The starting design was a helical minibinder of 91 residues, set against a SinR family protein from a Rubrobacteraceae bacterium.

Target sequence: MPAYIVEYGLRDPDKNHPRLATAIKEKYRYWRILEFTWIIEASESAPQIYDYLETKIDQNDKLFVCRLAGDAALTESFSDEGTAWLERIL

Starting binder: SKEEEIAEGFYEIARMSQEIYERAESEEIKTAMIILIVQGLMLAESDSPKMAKRKLKDMLELLDAAIKMSPEHKEALEKIKEKVLEVVKLS

Predicted structure:
């Protein structure tokens, strides 16, 4: 089963953090390696995981989902330069 | 400005992490560098000081773990950590 990095940045981490954390824990086998960083196992693709988890955060929050050695999906609220940088390396 | 210096500091952290990512053979170190790159970009583009403070803590914890795991990249990782601490002082 593929493994993914899930990294997020919340504008107000005290408000939205429990909702997102609960969604991860309920759906995936997970390892929370840092406060805002998880490794998960999922049969879905990175875009499918991103679409689900995006429903649990606010519009100004940032979300990054990347398959280990594979696909990535990221929030549109990154600058165009930041998005291009990540797309080059992944 | 101070905000521009802080943002540029985080972009530099991401650049330094990418250099290690390109050289590393260990999947664990490559994964840690991807996380650092993303953390740096999020911090450079953040308008939330509260989030920035907590994510900096994550970044330092990851760097300490990576330094322990990788003698061959230790010096480069310590330079990244020095840069993080430099940017914290600007904050």
């Amino acid at each position: 089963m593929p493994a993914y990095i899930v990294e997020y940045g919340l504008r107000d981490p005290d408000k939205n953090h429990p909702r997102l954390a609960t969604a991860i824990k309920e759906k995936y086998r997970y390892w929370r390696i840092l406060e805002f960083t998880w490794i998960i196992e999922a049969s879905e693709s990175a875009p499918q995981i991103y679409d689900y988890l995006e429903t649990k955060i606010d519009q100004n929050d940032k979300l990054f989902v990347c398959r280990l050695a594979g696909d990535a999906a990221l929030t549109e609220s990154f600058s165009d330069e930041g998005t291009a940088w990540l797309e080059r390396i992944l | 400005s101070k905000e521009e210096e802080i943002a540029e500091g985080f972009y530099e952290i991401a650049r330094m992490s990418q250099e290690i990512y390109e050289r590393a053979e260990s999947e664990e170190i490559k994964t840690a560098m991807i996380i650092l790159i993303v953390q740096g970009l999020m911090l450079a583009e953040s308008d939330s000081p509260k989030m920035a403070k907590r994510k900096l803590k994550d970044m330092l914890e990851l760097l300490d773990a990576a330094i322990k795991m990788s003698p061959e990249h230790k010096e480069a990782l310590e330079k990244i950590k020095e840069k993080v601490l430099e940017v914290v002082k600007l904050s």

The binder's first helix leaned on the target's Trp85. Its second laid Ile34, Ile35, Val38 and Met42 across the target's strands, around Ile5, Glu7 and Phe64. Its third faced the target's loops, with Lys50, Arg54 and Lys55 pairing with acidic side chains. All structures and changes in binding here were computed, not measured. Each step was compared with the baseline, the best design up to that point.

## Step 1: Two isoleucines

Ile34Arg + Ile35Gln scored far below the starting design. Both of these second-helix isoleucines had rested on the target's Ile5, with Ile34 also reaching Phe64 and Leu90. The variant could not be placed with confidence, plausibly because polar groups suit that greasy patch badly.

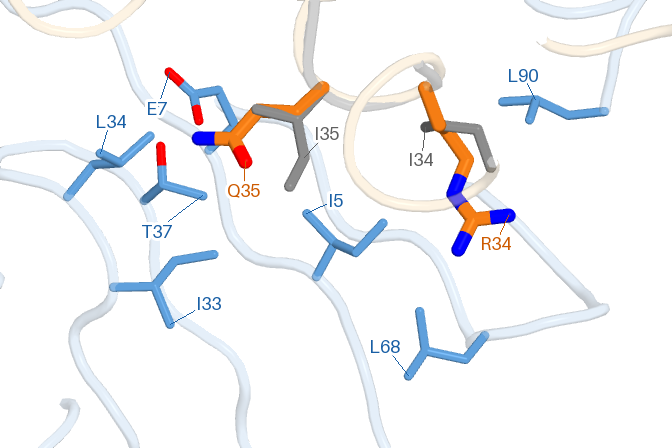
Ile34Arg + Ile35Gln near the target's Ile5, Leu34 and Leu90, with old side chains gray, new ones orange and target residues blue. Each close-up shows one of several predicted models, with close polar atoms joined by dashes; the text counts only contacts that most of the models share.

## Step 2: Positions 14 and 58

With Ala14Thr + Asp58Ala, predicted affinity fell sharply. Threonine kept alanine's contact with the target's Trp85. On the third helix, however, Asp58 had hydrogen-bonded to the backbone of the target's Glu35 and Phe36, which alanine's side chain cannot do. That loss, along with the binder's Lys55 parting from target Glu7, probably outweighed removing a charge near other acids.

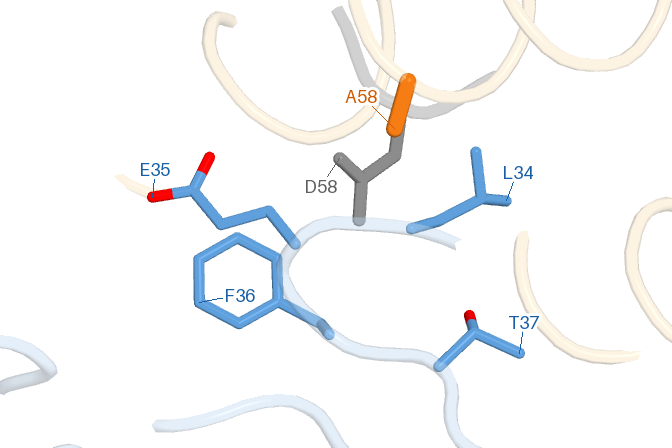
Asp58Ala beside the target's Leu34, Glu35 and Phe36.

## Step 3: Positions 39 and 62

Gln39His + Leu62Lys was a much poorer predicted binder. Gln39 had only grazed the target, while the binder's Leu62 had lain against the target's Leu34. No reliable pose emerged. A charge on that hydrophobic contact was one possible cause, the bulkier histidine another.

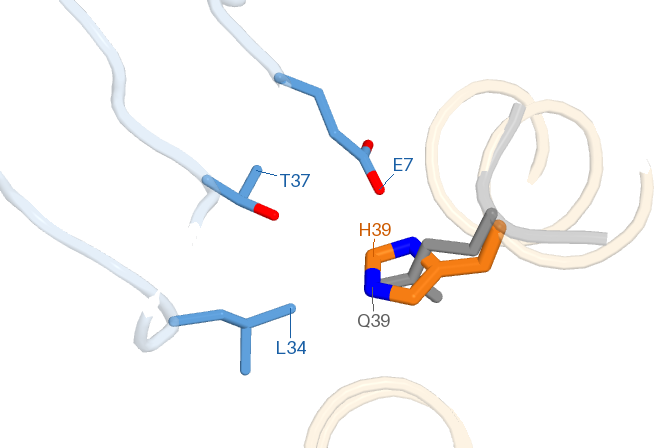
Gln39His near the target's Glu7, Leu34 and Thr37.

## Step 4: Positions 11 and 50

Tyr11Phe + Lys50Ile scored level with the baseline and was not kept. Phenylalanine met the target's Trp85 just as tyrosine had. Isoleucine gave up the salt bridge to target Asp14 and merely brushed Pro13, suggesting that this charge pair contributed little.

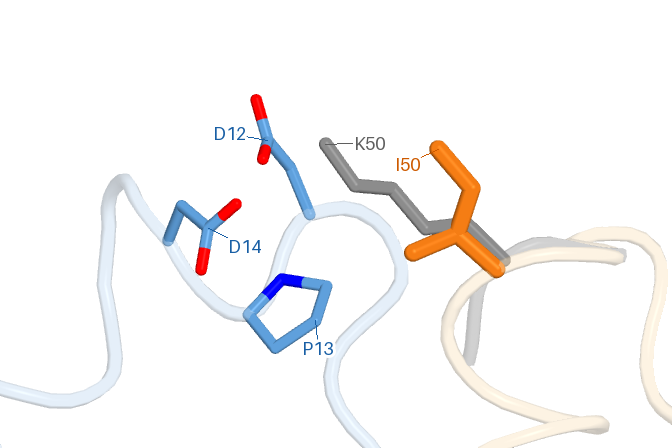
Lys50Ile beside the target's Pro13 and Asp14.

## Step 5: Positions 15 and 37

Arg15His + Ile37Val left predicted affinity about where it was, so the starting design stayed. Histidine took over arginine's contact with the target's Trp85, and the smaller valine still reached Ile89.

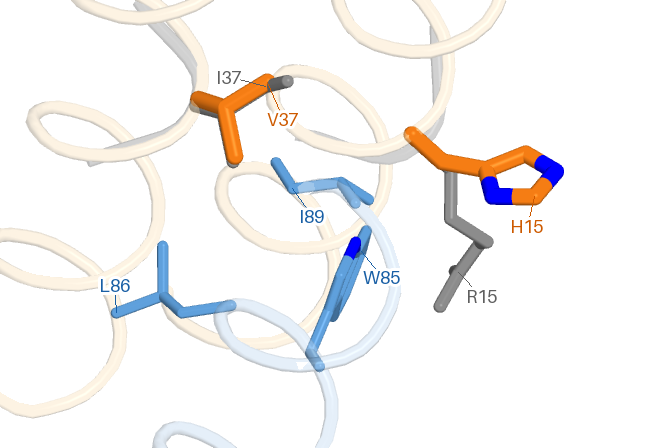
Arg15His + Ile37Val near the target's Trp85, Leu86 and Ile89.

## Step 6: Positions 47 and 52

Predicted affinity rose with Asp47Trp + Ala52Ile, which became the baseline. Asp47, in the loop after the second helix, had hardly reached the target's Arg11. Tryptophan spread across the target's Gly9, Leu10, Arg11 and Lys62. Nearby, the binder's Glu45 gained a salt bridge to that lysine, while its Ser48 let go of Arg11. Position 52 made no lasting contact in either form, so the broad ring covering unused surface was the likelier cause.

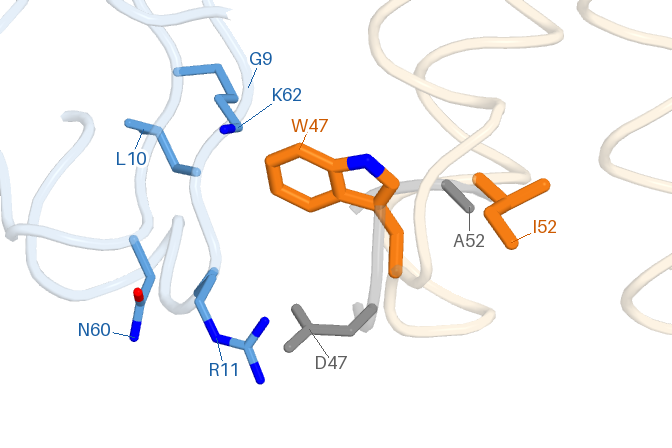
Asp47Trp + Ala52Ile with the target's Gly9, Leu10, Arg11 and Lys62.

## Step 7: Positions 33 and 37

Met33Gln + Ile37His scored above that baseline and replaced it. Position 33 stayed clear of the target. Where isoleucine had touched the target's Ile89, histidine lay against Trp85 and Leu86. The first helix changed its contacts too: Ala14 left the target's Trp85, Tyr21 settled on Trp85 and Ile89, and Glu22 hydrogen-bonded to Trp85. A closer fit around the tryptophan may have helped, but neither swap was tested alone.

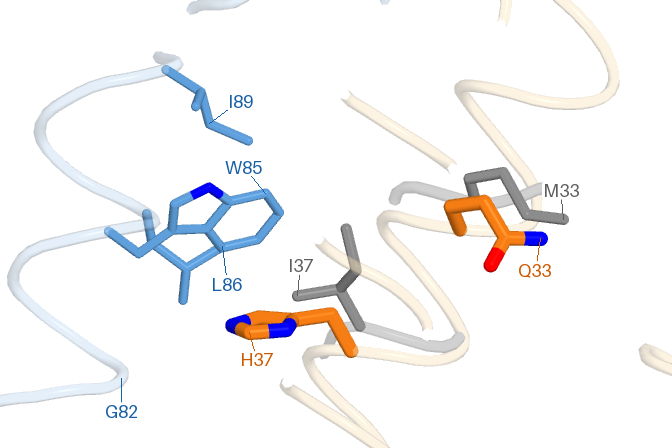
Met33Gln + Ile37His with the target's Trp85, Leu86 and Ile89.

## Step 8: Positions 39, 54 and 62

Gln39Glu + Arg54Lys + Leu62Ile fell far below the baseline. Lysine preserved arginine's contacts with the target's Glu35 and Phe36, and isoleucine still touched its Leu34. The new glutamate, though, pressed against target Glu7, and the binder's Met42 lost contact there. Repulsion between the acids was the most apparent explanation.

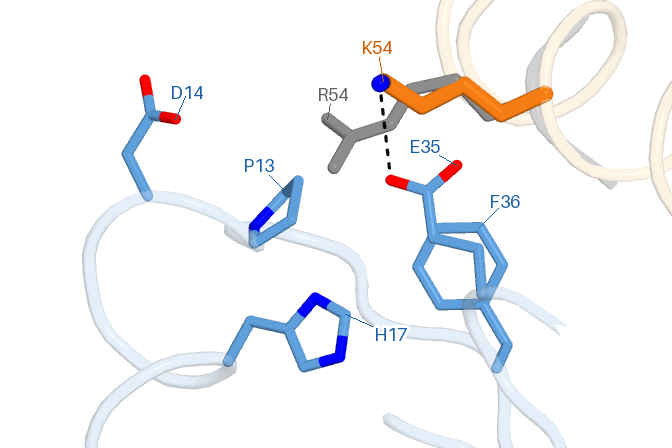
Arg54Lys near the target's Glu35 and Phe36.

## Step 9: Positions 18 and 38

Gln18Phe + Val38Leu was neither a better nor a poorer predicted binder, and was set aside. Phenylalanine lost glutamine's contact with the target's Trp85. Leucine kept the target's Phe64 but traded Glu7 and Leu86 for Ile5. The binder shifted, losing the contacts of its Tyr21 and Glu22 while bringing Glu28 onto target Trp85, so gains and losses may have balanced.

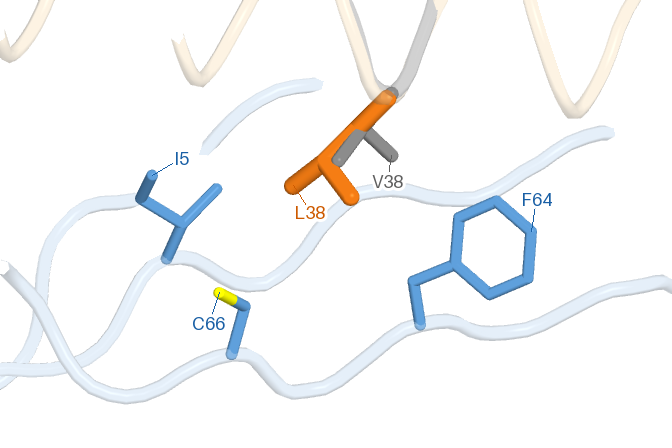
Val38Leu near the target's Ile5 and Phe64.

## Step 10: Positions 11 and 37

Tyr11Arg + His37Ile scored about the same as the baseline, which remained. Tyr11 had only skimmed the target's Ser79, and neither new residue made steady contact. The binder's Tyr21 and Glu22 again came away from target Trp85. Since restoring isoleucine carried no evident cost here, histidine could not simply be credited with the earlier gain.

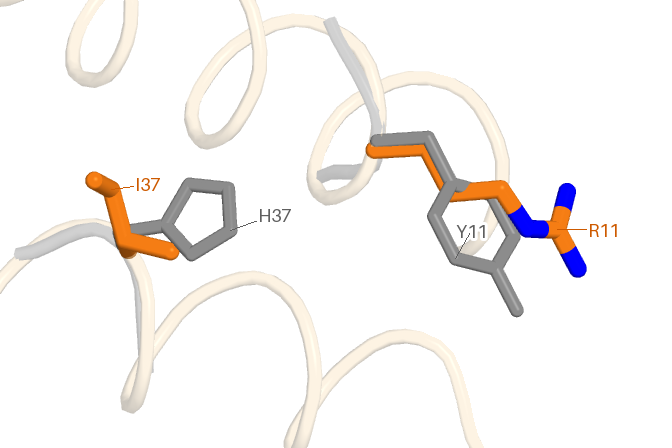
Tyr11Arg + His37Ile, with no target residue near enough to be drawn.

## Step 11: Positions 22, 51 and 55

Predicted affinity dropped steeply with Glu22Gln + Met51Leu + Lys55Arg. Arginine kept lysine's links to the target's Glu7, Tyr8 and Phe36. Leucine held the target's Leu10 and Pro13 but lost methionine's reach to Gly9 and Phe36. The pose moved, and position 22 and its neighbours left target Trp85. Similar losses at the tryptophan had been tolerated, which cast some suspicion on the shorter, branched leucine.

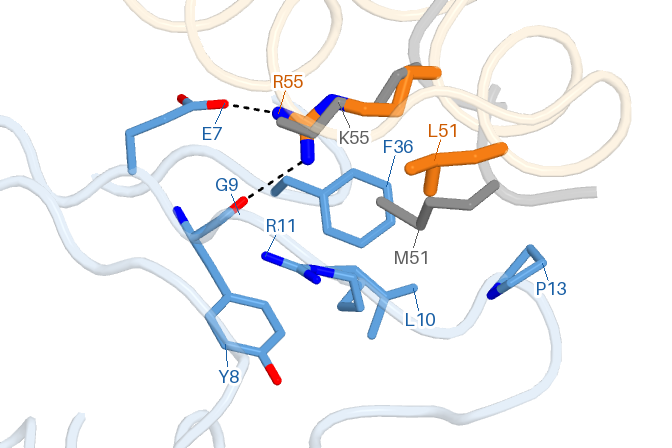
Met51Leu + Lys55Arg among the target's Glu7, Gly9, Pro13 and Phe36.

## Step 12: Positions 50, 71 and 87

Lys50Glu + Pro71Glu + Val87Leu was a better predicted binder and was carried forward. Positions 71 and 87 lay away from the target, while Glu50 replaced a salt bridge to target Asp14 with a like-charge approach. The binder's Gln39 gained a hydrogen bond to target Glu7, but its Lys55 lost the salt bridge there. These contacts did not explain the improvement.

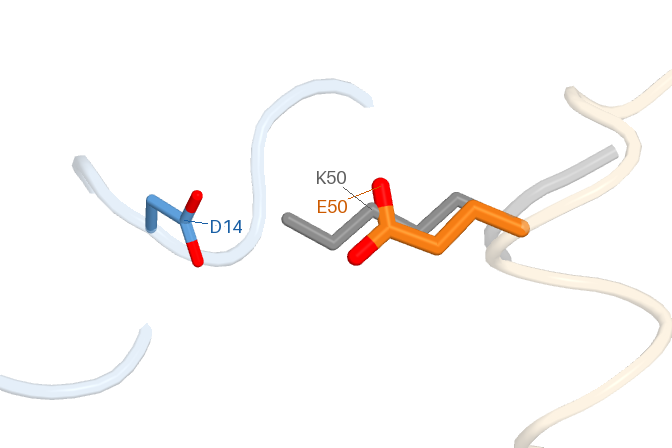
Lys50Glu beside the target's Asp14.

## Step 13: Positions 22, 38 and 62

Glu22Tyr + Val38Thr + Leu62Glu scored far below the new baseline. Its placement was too uncertain to read contacts from. Glu22 had bonded to the target's Trp85, Val38 had sat against its Glu7, Phe64 and Leu86, and Leu62 against its Leu34. A hydroxyl and a carboxylate at those largely hydrophobic sites may have been costly to bury.

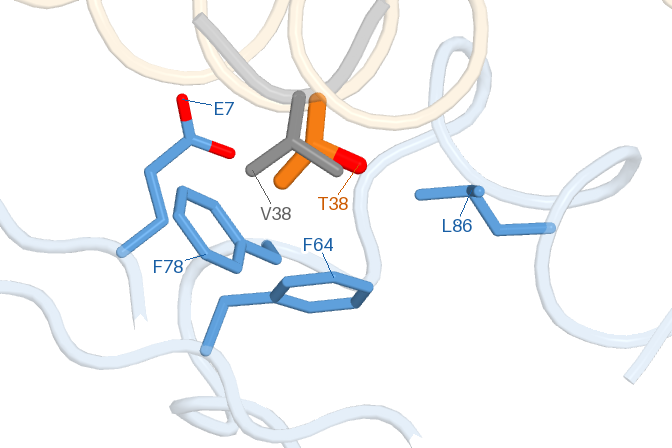
Val38Thr among the target's Glu7, Phe64 and Leu86.

## Step 14: Positions 22, 39 and 55

Glu22Ala + Gln39Ala + Lys55Asp made a far poorer predicted binder, with no dependable pose. The original side chains had hydrogen-bonded to the target's Trp85, Glu7 and Tyr8 backbone, respectively. The replacements could not reproduce those bonds, and aspartate would probably have added negative charge near Glu7.

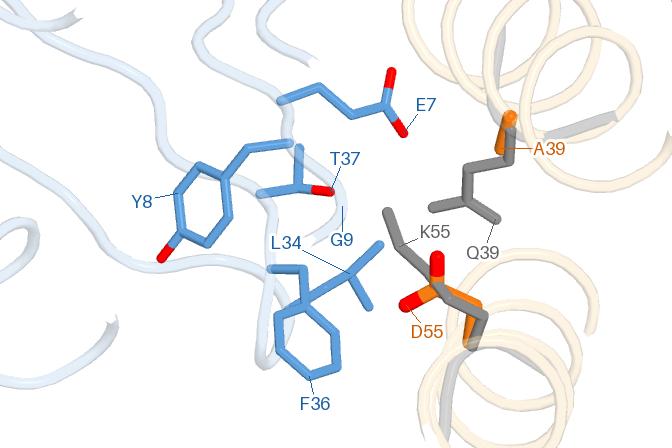
Gln39Ala + Lys55Asp near the target's Glu7, Tyr8 and Phe36.

## Step 15: Positions 22 and 54

For Glu22Phe + Arg54Tyr, predicted affinity fell a long way. The model found no convincing arrangement. Phenylalanine could not accept a hydrogen bond from the target's Trp85 as glutamate had, and tyrosine lacked the charge that had paired arginine with target Glu35.

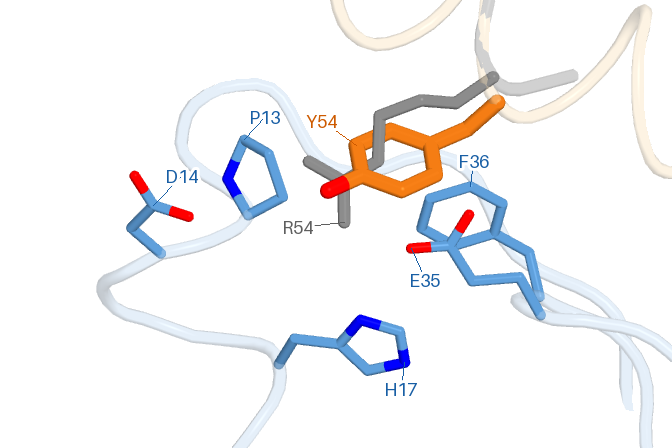
Arg54Tyr near the target's Asp14, Glu35 and Phe36.

## Step 16: Positions 45 and 58

Glu45Asp + Asp58Tyr scored far lower, and its pose was unresolved. The loop residue Glu45 had formed salt bridges with the target's Arg11 and Lys62, which a shorter acid might struggle to reach. Tyrosine put a large ring where Asp58 had bonded to the backbone of target Glu35 and Phe36, echoing the loss seen with alanine.

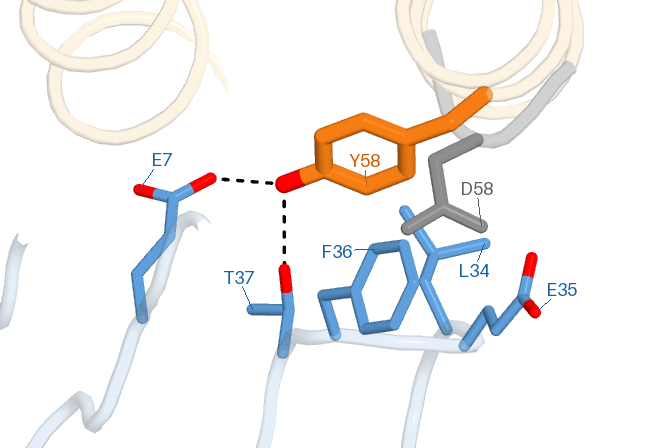
Asp58Tyr beside the target's Leu34, Glu35 and Phe36.

## Step 17: Positions 21, 46 and 54

Tyr21Pro + Ser46Asn + Arg54Tyr was a much poorer predicted binder. Asn46 kept serine's backbone bond to the target's Arg11. Proline, which tends to disrupt helices, lost tyrosine's contacts with target Trp85 and Ile89, and the binder shifted. Tyr54 still touched the target's Phe36 but had no salt bridge to Glu35. Either loss could have mattered.

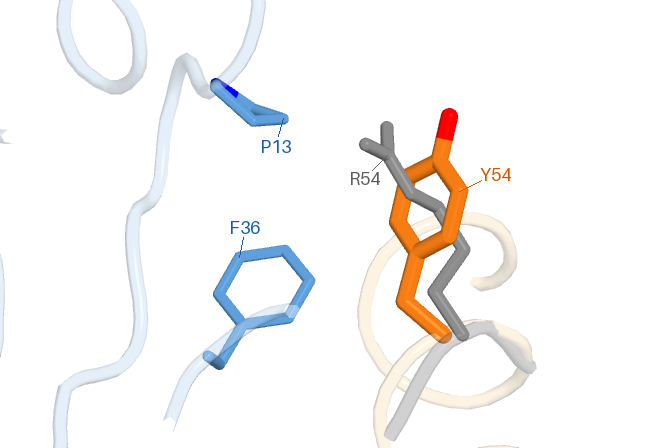
Arg54Tyr near the target's Pro13 and Phe36.

## Step 18: Positions 34 and 42

Ile34Asn + Met42Gln sent predicted affinity far down. Ile34 had covered the target's Ile5 and Phe64, and Met42 its Tyr8, Lys62 and Phe78. With amides at both second-helix sites, no trustworthy pose remained, consistent with this face needing hydrophobic partners.

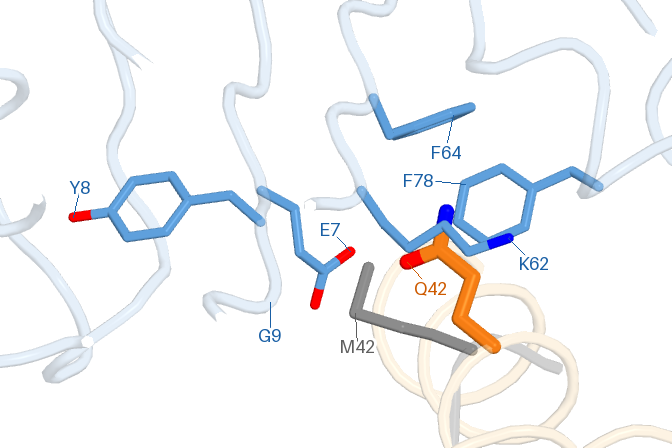
Met42Gln among the target's Tyr8, Lys62 and Phe78.

## The resulting design

The best design came from step 12 and carried Met33Gln + Ile37His + Asp47Trp + Lys50Glu + Ala52Ile + Pro71Glu + Val87Leu. It scored far above the start, with a confidently predicted interface.

Final binder: SKEEEIAEGFYEIARMSQEIYERAESEEIKTAQIILHVQGLMLAESWSPEMIKRKLKDMLELLDAAIKMSEEHKEALEKIKEKVLELVKLS

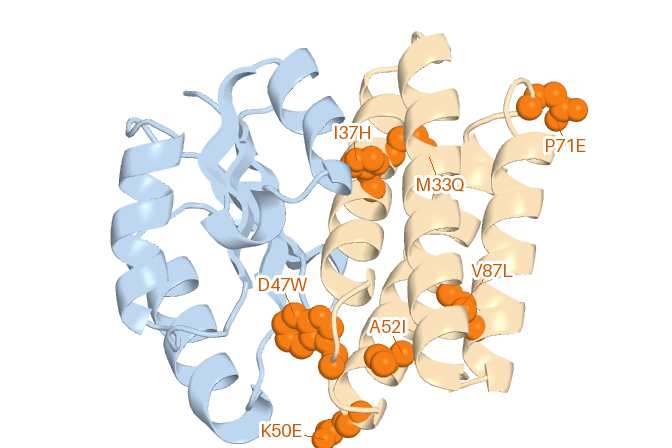
The whole final complex, with the target pale blue, the binder pale orange and side chains that differ from the start as orange spheres.

## What this target wants

Because swaps always came in groups, each position's role was inferred. The predictions favored a hydrophobic second helix, with the binder's Ile34, Ile35, Val38 and Met42 covering the target's Ile5, Phe64 and Phe78. They also favored a broad aromatic at binder position 47 against the target's Gly9 to Arg11, a flexible methionine at 51, and leucine at 62 against the target's Leu34.

Around that core, the preferred polar groups were the binder's Asp58 at the backbone of target Glu35 and Phe36, Arg54 opposite Glu35, Glu45 reaching Arg11 and Lys62, and a neutral Gln39 and positive Lys55 near Glu7. Binder positions 11, 15, 18, 37 and 50 were more forgiving. Every variant replacing the binder's Glu22 scored far lower, although its hydrogen bond could be lost without evident cost.

The predictions argued against polar groups on the hydrophobic face, added acids beside the target's Glu7, proline within the first helix, and replacing the binder's Asp58 or Arg54.